# Side-chain recognition between a minibinder and a DUF1353 protein

The starting design is a 90-residue minibinder that lays its third helix across a largely hydrophobic surface of its target, a DUF1353 domain-containing protein from Rhodobacterales.

Target: MHRFALLLALLLAACGHVDYDAVPAGRFKGTLFVMWVGEGGGAGDGRFVYVPNPRDPLRLVRAKGSPQVIQPEMIYTDGGSIPRAGQMFNGFAPWGYAPAYMIHDWLFVARHCLTDGAATEAEHQIAAMEFQDSAEIIAEAIKALIVSGQVRPNDIAPKVIAGAVAGPISYRRWTVKGDCAQDRVSAADRAAAEAGIPGSATVLRGMRKQLDDGSLVAVKPGRIVTTLRF

Starting design: MKYDYNNLTKEDIIIMMIMTVEIMEEELEEHNANKELREELKRLAKKAAKAIKANASKKELKDILIELLKFFFAYHMFMKDSPEFKAPDQ

In silico complex, binder last:
């Protein structure tokens, strides 16, 4: 009677595995803004967006791997859930690890949009990535933050984060169908985020921006919560 | 209280384990978590309690804390708002 052992073996085969201590450090370059773009959000704390600086976009350079450079596009973040849950565990401060979270979350958006047939040119660059790669990449990104001094060394948080994203639930999220459209930053929130970038022409022109369909909207700039430079 | 994660005492680890279990119990109840999540938390809580009673090494307690925190983190990232992890009841 080996049903339990067979089911357990199948579950383990569907998971990734990350030996955090063995993973090489990557290197971040560029600038990332974390912006609040309006009321609402899952936790009621507001809607937040990770925004690469278009003049020097955030990117992760891997020590090894293909693609070697991962340059994410703008995405939503659930900054409200993790900060509240992690306040008693100060080693999980979400803004310290934000570049690593952005890389990982963008890979999932890219995977979803590849699955749904709606990927951008940048998202197509990761078409050959497997789930195991996504788990290794966040570990490489966390080490990059530690090596660069952006985040203090921590014996617990990196292993917790890398371990959580390597599990079977994360794998199910990697393979989901139909999430691309929902994952996209809305046109209004994208306009707010772009208007919030320092030196934006939209701020200078009285806060109006033309959307892709040709319509004009009043734009209230997103508010920068955190800037991370590498 | 601020923890120095590179210099946690055995007592700090035990306190963090208890707090994590208590928070997760409240979260799973609040969000009507399914049986699988509740049983996993129960398993981890029993493992922690057994190790504490046995006066396990700091390393063993820390490894169990990491296991609890992985569950905590995965729950908040992936499961809290997912219908597949809700109890089917009314």
């Amino acid at each position: 009677m080996h049903r339990f052992a067979l089911l357990l073996a199948l579950l383990l085969a569907a998971c990734g595995h990350v030996d955090y201590d063995a993973v090489p450090a990557g290197r971040f370059k560029g600038t990332l803004f974390v912006m609040w773009v309006g009321e609402g959000g899952g936790a009621g704390d507001g809607r937040f967006v990770y925004v690469p600086n278009p003049r020097d976009p955030l990117r992760l350079v891997r020590a090894k791997g293909s693609p070697q450079v991962i340059q994410p596009e703008m995405i939503y973040t659930d900054g409200g859930s993790i900060p509240r849950a992690g306040q008693m565990f100060n080693g999980f401060a979400p803004w310290g690890y934000a570049p690593a979270y952005m890389i990982h979350d963008w890979l999932f958006v890219a995977r979803h949009c590849l699955t749904d047939g709606a990927a951008t040119e940048a998202e197509h660059q990761i078409a050959a990535m497997e789930f195991q790669d996504s788990a290794e990449i966040i570990a490489e990104a966390i080490k990059a933050l530690i090596v660069s001094g952006q985040v203090r060394p921590n014996d617990i948080a990196p292993k917790v984060i890398a371990g959580a994203v390597a599990g079977p639930i994360s794998y199910r999220r990697w393979t989901v169908k139909g999430d691309c459209a929902q994952d996209r930053v809305s046109a209004a929130d994208r306009a707010a985020a772009e208007a919030g970038i320092p030196g934006s022409a939209t701020v200078l022109r009285g806060m109006r921006k033309q959307l892709d369909d040709g319509s004009l909207v009043a734009v209230k700039p997103g508010r920068i919560v955190t800037t991370l430079r590498f | 209280m601020k923890y120095d994660y590179n210099n946690l005492t055995k007592e700090d680890i035990i306190i963090m384990m208890i707090m994590t279990v208590e928070i997760m119990e409240e979260e799973l109840e609040e969000h009507n978590a399914n049986k699988e999540l509740r049983e996993e938390l129960k398993r981890l809580a029993k493992k922690a309690a057994k190790a504490i009673k046995a006066n396990a090494s700091k390393k063993e307690l820390k490894d169990i804390l990491i296991e609890l925190l992985k569950f905590f983190f995965a729950y908040h990232m992936f499961m809290k708002d997912s219908p597949e992890f809700k109890a089917p009841d009314q």

At the centre, binder L69 and F73 rest against target F92 and V160. On one side, the binder's N-terminal loop and first helix meet the region around target M88 and F89. On the other, the end of helix 3 and the tail cover target V165 and I169. All structures and outcomes here are computed rather than measured, and real binding may differ.

Each mutant is made from, and compared with, the best design so far, called the template.

## 1. M16L/F78K

Due to M16L/F78K, the predicted interaction is reinforced. In helix 3, K78 keeps the phenylalanine's contacts with target V165, S170 and R173, leaves I169, reaches F108 and hydrogen-bonds to H104. In helix 1, L16 loses the methionine's contact with target F89. Binder E36 also gains a salt bridge to target R172. Neither edit can be credited alone, and both enter the template.

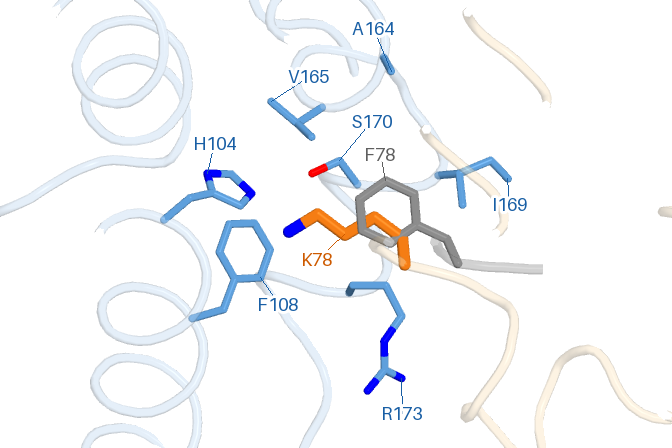
F78K beside target H104, F108 and R173, with the old side chain gray, the new one orange and target residues blue. In every panel, a dashed line is a polar contact in that particular model; the discussion ignores those that don't recur across predictions.

## 2. F72Y/K80V

For the F72Y/K80V mutant, predicted affinity falls. Y72 in helix 3 adds hydrogen bonds to the backbone of target R84 and A85, while loop position 80 loses a faint contact with target S81. Burying a hydroxyl may cost more than its bonds repay, but the paired edits leave the cause open.

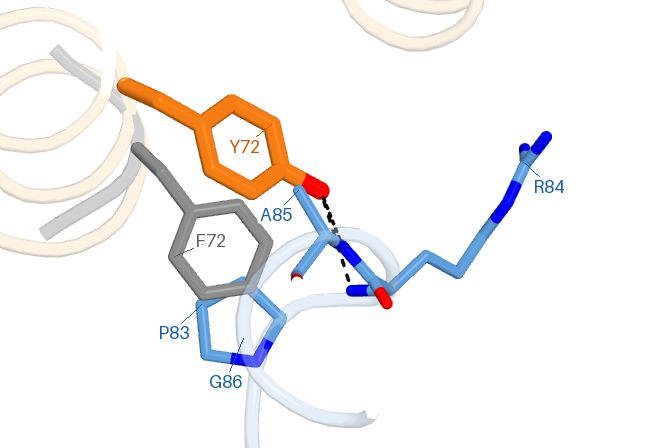
F72Y beside target P83, R84 and A85.

## 3. M77L

Relative to the template, M77L is predicted to make a poorer binder. The methionine in helix 3 reaches target I82, Y101 and V165, whereas leucine keeps only I82. Hydrophobicity alone seems insufficient at a site suited to a long, unbranched chain.

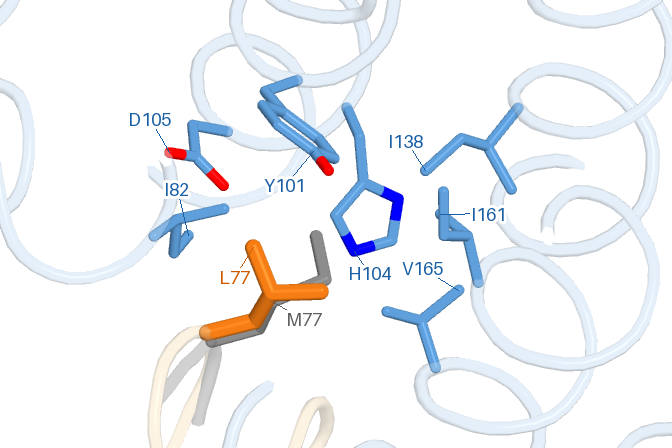
M77L among target I82, Y101 and V165.

## 4. M79V/F85Q

Due to M79V/F85Q, the modelled interaction is severely undermined. The tail's F85 lies against target I169 and R172, but glutamine finds no lasting partner, and V79 in helix 3 only grazes I169. Binder E84 also loses its salt bridge to target R172. Uncovering this patch is a plausible cause.

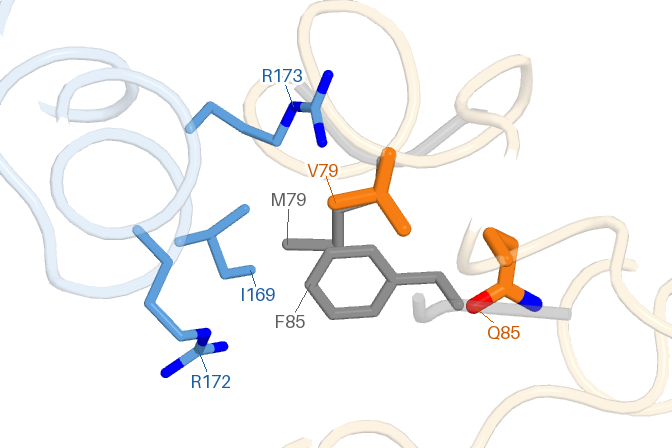
F85Q and M79V near target I169, R172 and R173.

## 5. Y5Q/E36R

For the Y5Q/E36R mutant, computed affinity falls. Q5 retains the tyrosine's contacts with target F89 and I156 and bonds to the backbone of A157. In helix 2, R36 replaces a salt bridge to target R172 with a like charge. Repulsion is the likelier explanation, though it is not isolated.

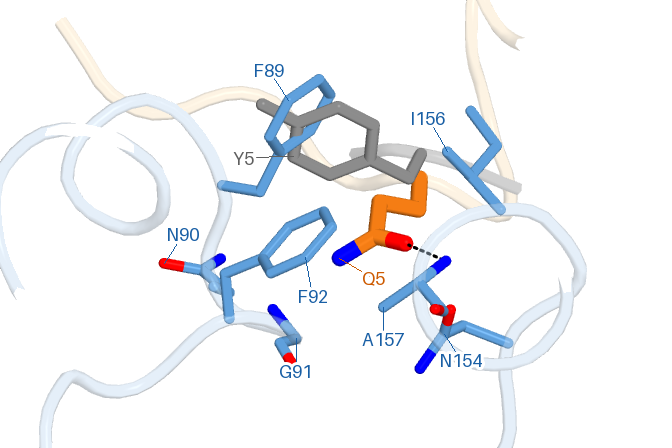
Y5Q beside target F89, N154, I156 and A157.

## 6. K70Q

K70Q is expected to make a better binder than the template. The glutamine in helix 3 stays against target V160 and G163, adds A164 and hydrogen-bonds to the backbone of K159. A neutral amide probably suits this largely nonpolar spot better than a charge does. The edit is carried forward.

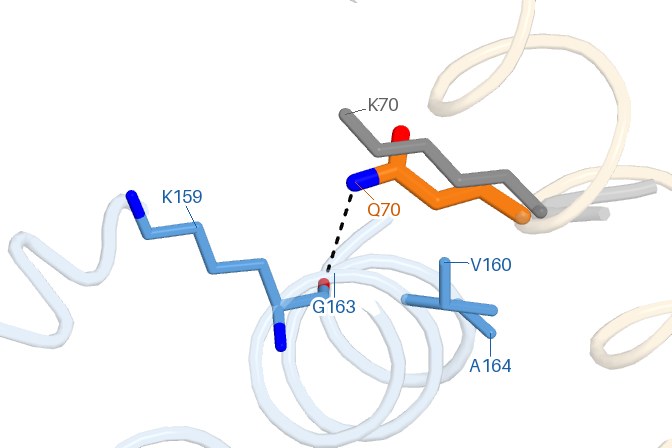
K70Q against target K159, V160, G163 and A164.

## 7. M77H

Due to M77H, the predicted interaction is greatly weakened. Histidine keeps target I82 and gains a hydrogen bond to D105, but gives up Y101 and V165, as leucine does. The polar bond apparently cannot replace methionine's nonpolar fit.

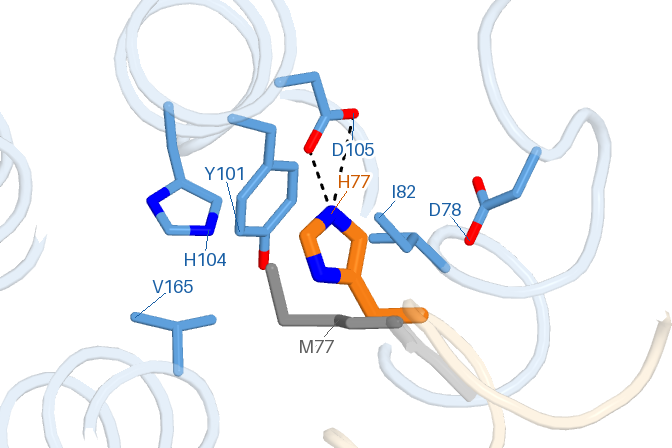
M77H among target I82, Y101, D105 and V165.

## 8. L8W/E36W

For the L8W/E36W mutant, expected affinity falls sharply. Loop position 8 moves from the edge of target I156 onto F89, and nearby binder N6 loses its bonds to the backbone of target P153 and D155. W36 trades the salt bridge with target R172 for contact with I169. Either bulky ring could be responsible.

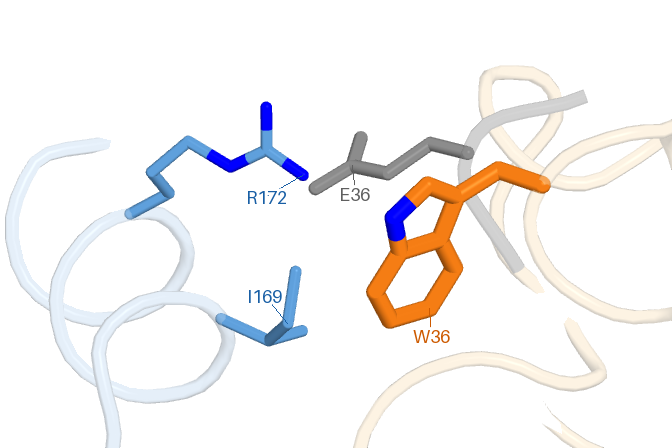
E36W near target I169 and R172.

## 9. Y5P/F72S

Relative to the template, Y5P/F72S gives a better predicted binder. P5 gives up the tyrosine's contacts with target F89, G91 and F92 and sits against N90, N154 and I156. S72 only brushes target P83 and A85, where phenylalanine meets A85 and F89.

The binder shifts, and its Y3 forms backbone-to-backbone hydrogen bonds with target M88 and N90. Similar bonds appear in poorer mutants, so they cannot be the whole explanation. Both edits are kept.

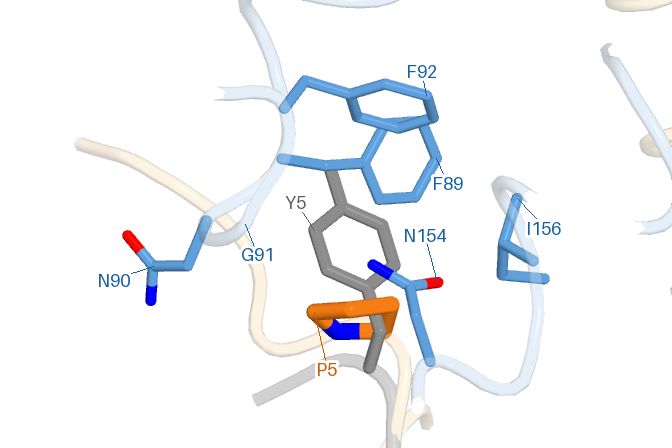
Y5P beside target F89, N90, N154 and I156.

## 10. M79A

Due to M79A, the computed interaction is reinforced. Alanine nearly withdraws from target I169, while binder L37 and A74 gain contact with it. Removing bulk seems to let these neighbours settle closer, which also points to F85Q as the likelier liability in mutant 4. A79 joins the template.

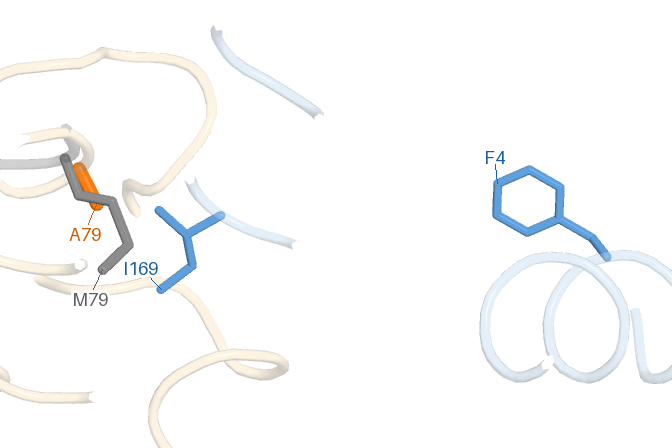
M79A with target I169 and F4.

## 11. E36M/S72V

For the E36M/S72V mutant, predicted affinity stays level. M36 touches target R172 without the salt bridge, and V72 meets target P83 and A85 more fully than serine does. A loss and a gain may cancel, or both may be minor. The template is unchanged.

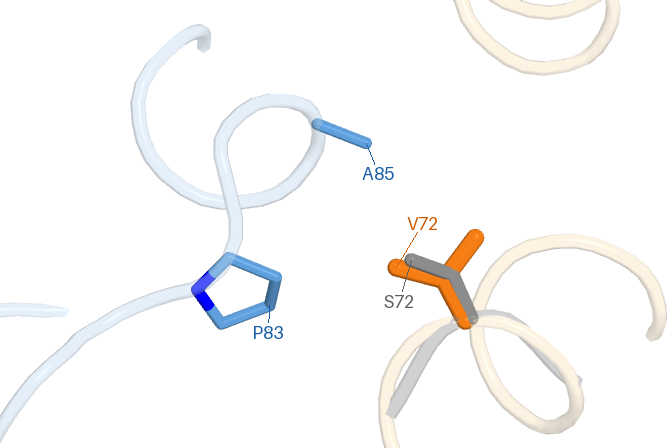
S72V beside target P83 and A85.

## 12. M19K/H76F

M19K/H76F makes an equivalent binder in the prediction. K19 in helix 1 keeps the methionine's contact with target M88, presumably through its aliphatic stem. F76 in helix 3 loses the histidine's hydrogen bond to target S81 but lies along S81, I82 and P83. Neither edit is kept.

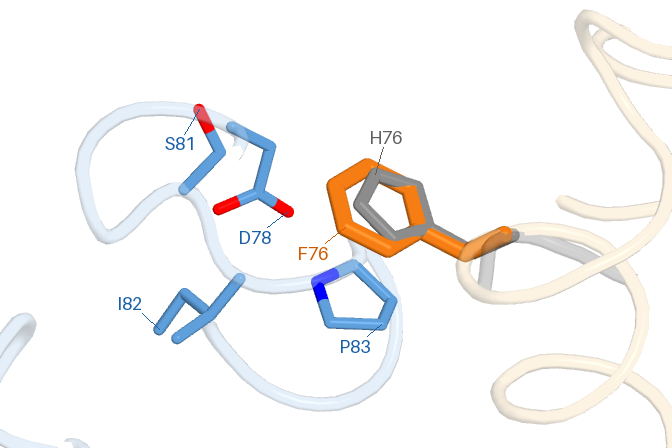
H76F along target S81, I82 and P83.

## 13. K78F/E84L

With K78F/E84L, the modelled interaction is undisturbed. The restored F78 covers much the same surface as lysine, losing the hydrogen bond to target H104 while its backbone bonds to R173. In the tail, L84 meets target V176, which glutamate only skims. Lysine thus seems dispensable at 78, unless L84 compensates. The template stands.

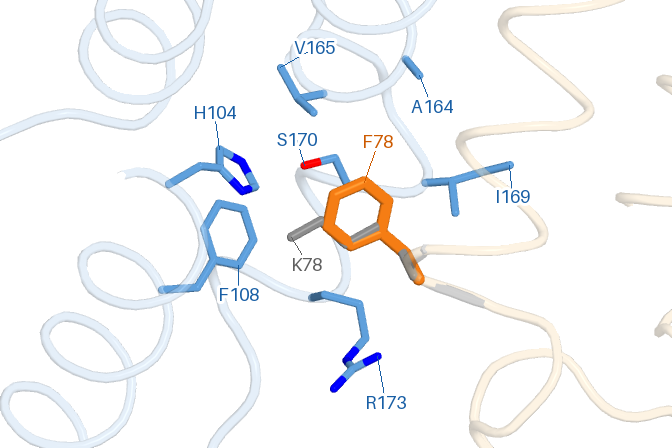
K78F among target H104, F108, V165 and R173.

## 14. L37W

For the L37W mutant, computed affinity falls. Tryptophan in helix 2 keeps the leucine's contact with target I169 and adds R172. The contacts do not explain the decline, although the ring may be too bulky here.

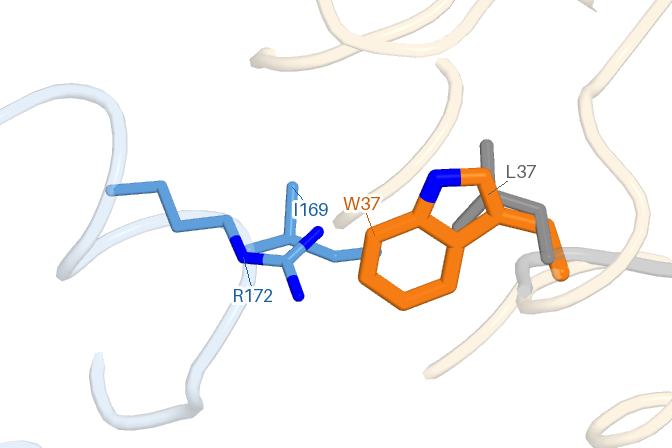
L37W beside target I169 and R172.

## 15. N6Y/H76F

Relative to the template, N6Y/H76F is expected to make a poorer binder. Y6 lies against target R152, P153 and N154 but lacks the asparagine's bonds to the backbone of P153 and D155. Binder Y3 loses its backbone pairing too, and F76 leaves target S81 and P83 to graze R84. Because H76F is tolerated in mutant 12, N6Y is the more probable cause.

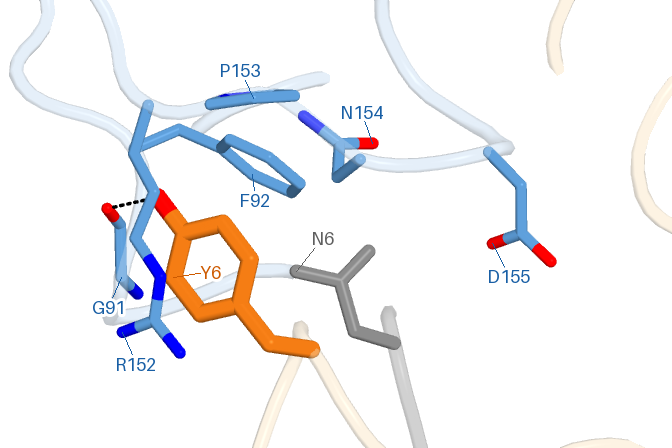
N6Y beside target R152, P153, N154 and D155.

## 16. L16A

L16A leaves the predicted interaction undisturbed. Alanine keeps target M88 and releases F89, which binder Y3 and L8 now touch, perhaps making up the difference. The template retains leucine.

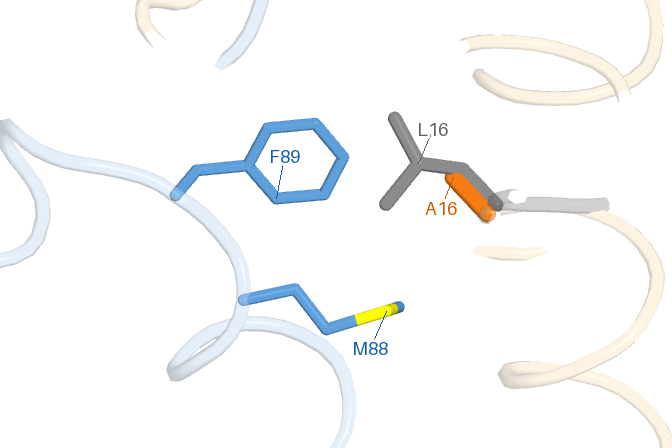
L16A beside target M88 and F89.

## The best design and what the target favors

The highest-ranked design is mutant 10, which carries Y5P/M16L/K70Q/F72S/F78K/M79A. It is predicted to bind far better than the start, and its interface is modelled with confidence.

Final design: MKYDPNNLTKEDIIILMIMTVEIMEEELEEHNANKELREELKRLAKKAAKAIKANASKKELKDILIELLQFSFAYHMKAKDSPEFKAPDQ

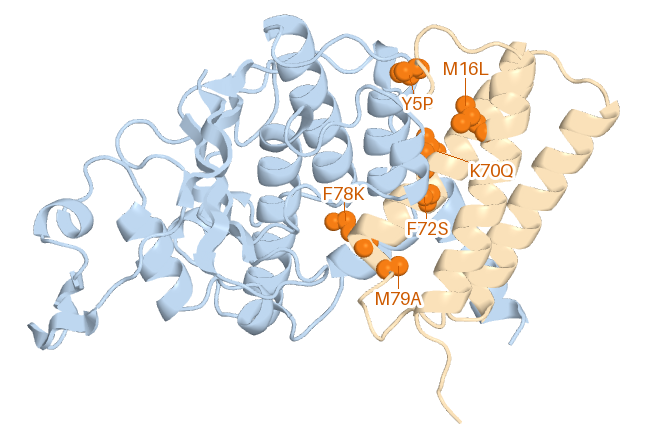
The final complex, with the target pale blue, the binder pale orange and side chains that differ from the start as orange spheres.

The predictions favor a nonpolar face on helix 3, with binder L69 and F73 at its centre and a flexible methionine at 77 reaching target Y101 and V165. Leucine and especially histidine fare worse at 77. Alongside, they favor a neutral amide at binder position 70 and a small residue at 79, while lysine or phenylalanine appears able to fill 78.

At one flank, the favored designs hold the target's backbone through binder Y3 and N6. At the other, they surround target I169 with binder L37, A74 and an aromatic F85. Opposite target R172, binder position 36 accepts glutamate and possibly methionine, and binder positions 16, 19 and 76 appear fairly tolerant.

The predictions disfavor tryptophan at binder position 37. On the weaker evidence of paired edits, they also disfavor a positive charge at 36, large rings at 6, 8 or 36, tyrosine at 72 and loss of the ring at 85.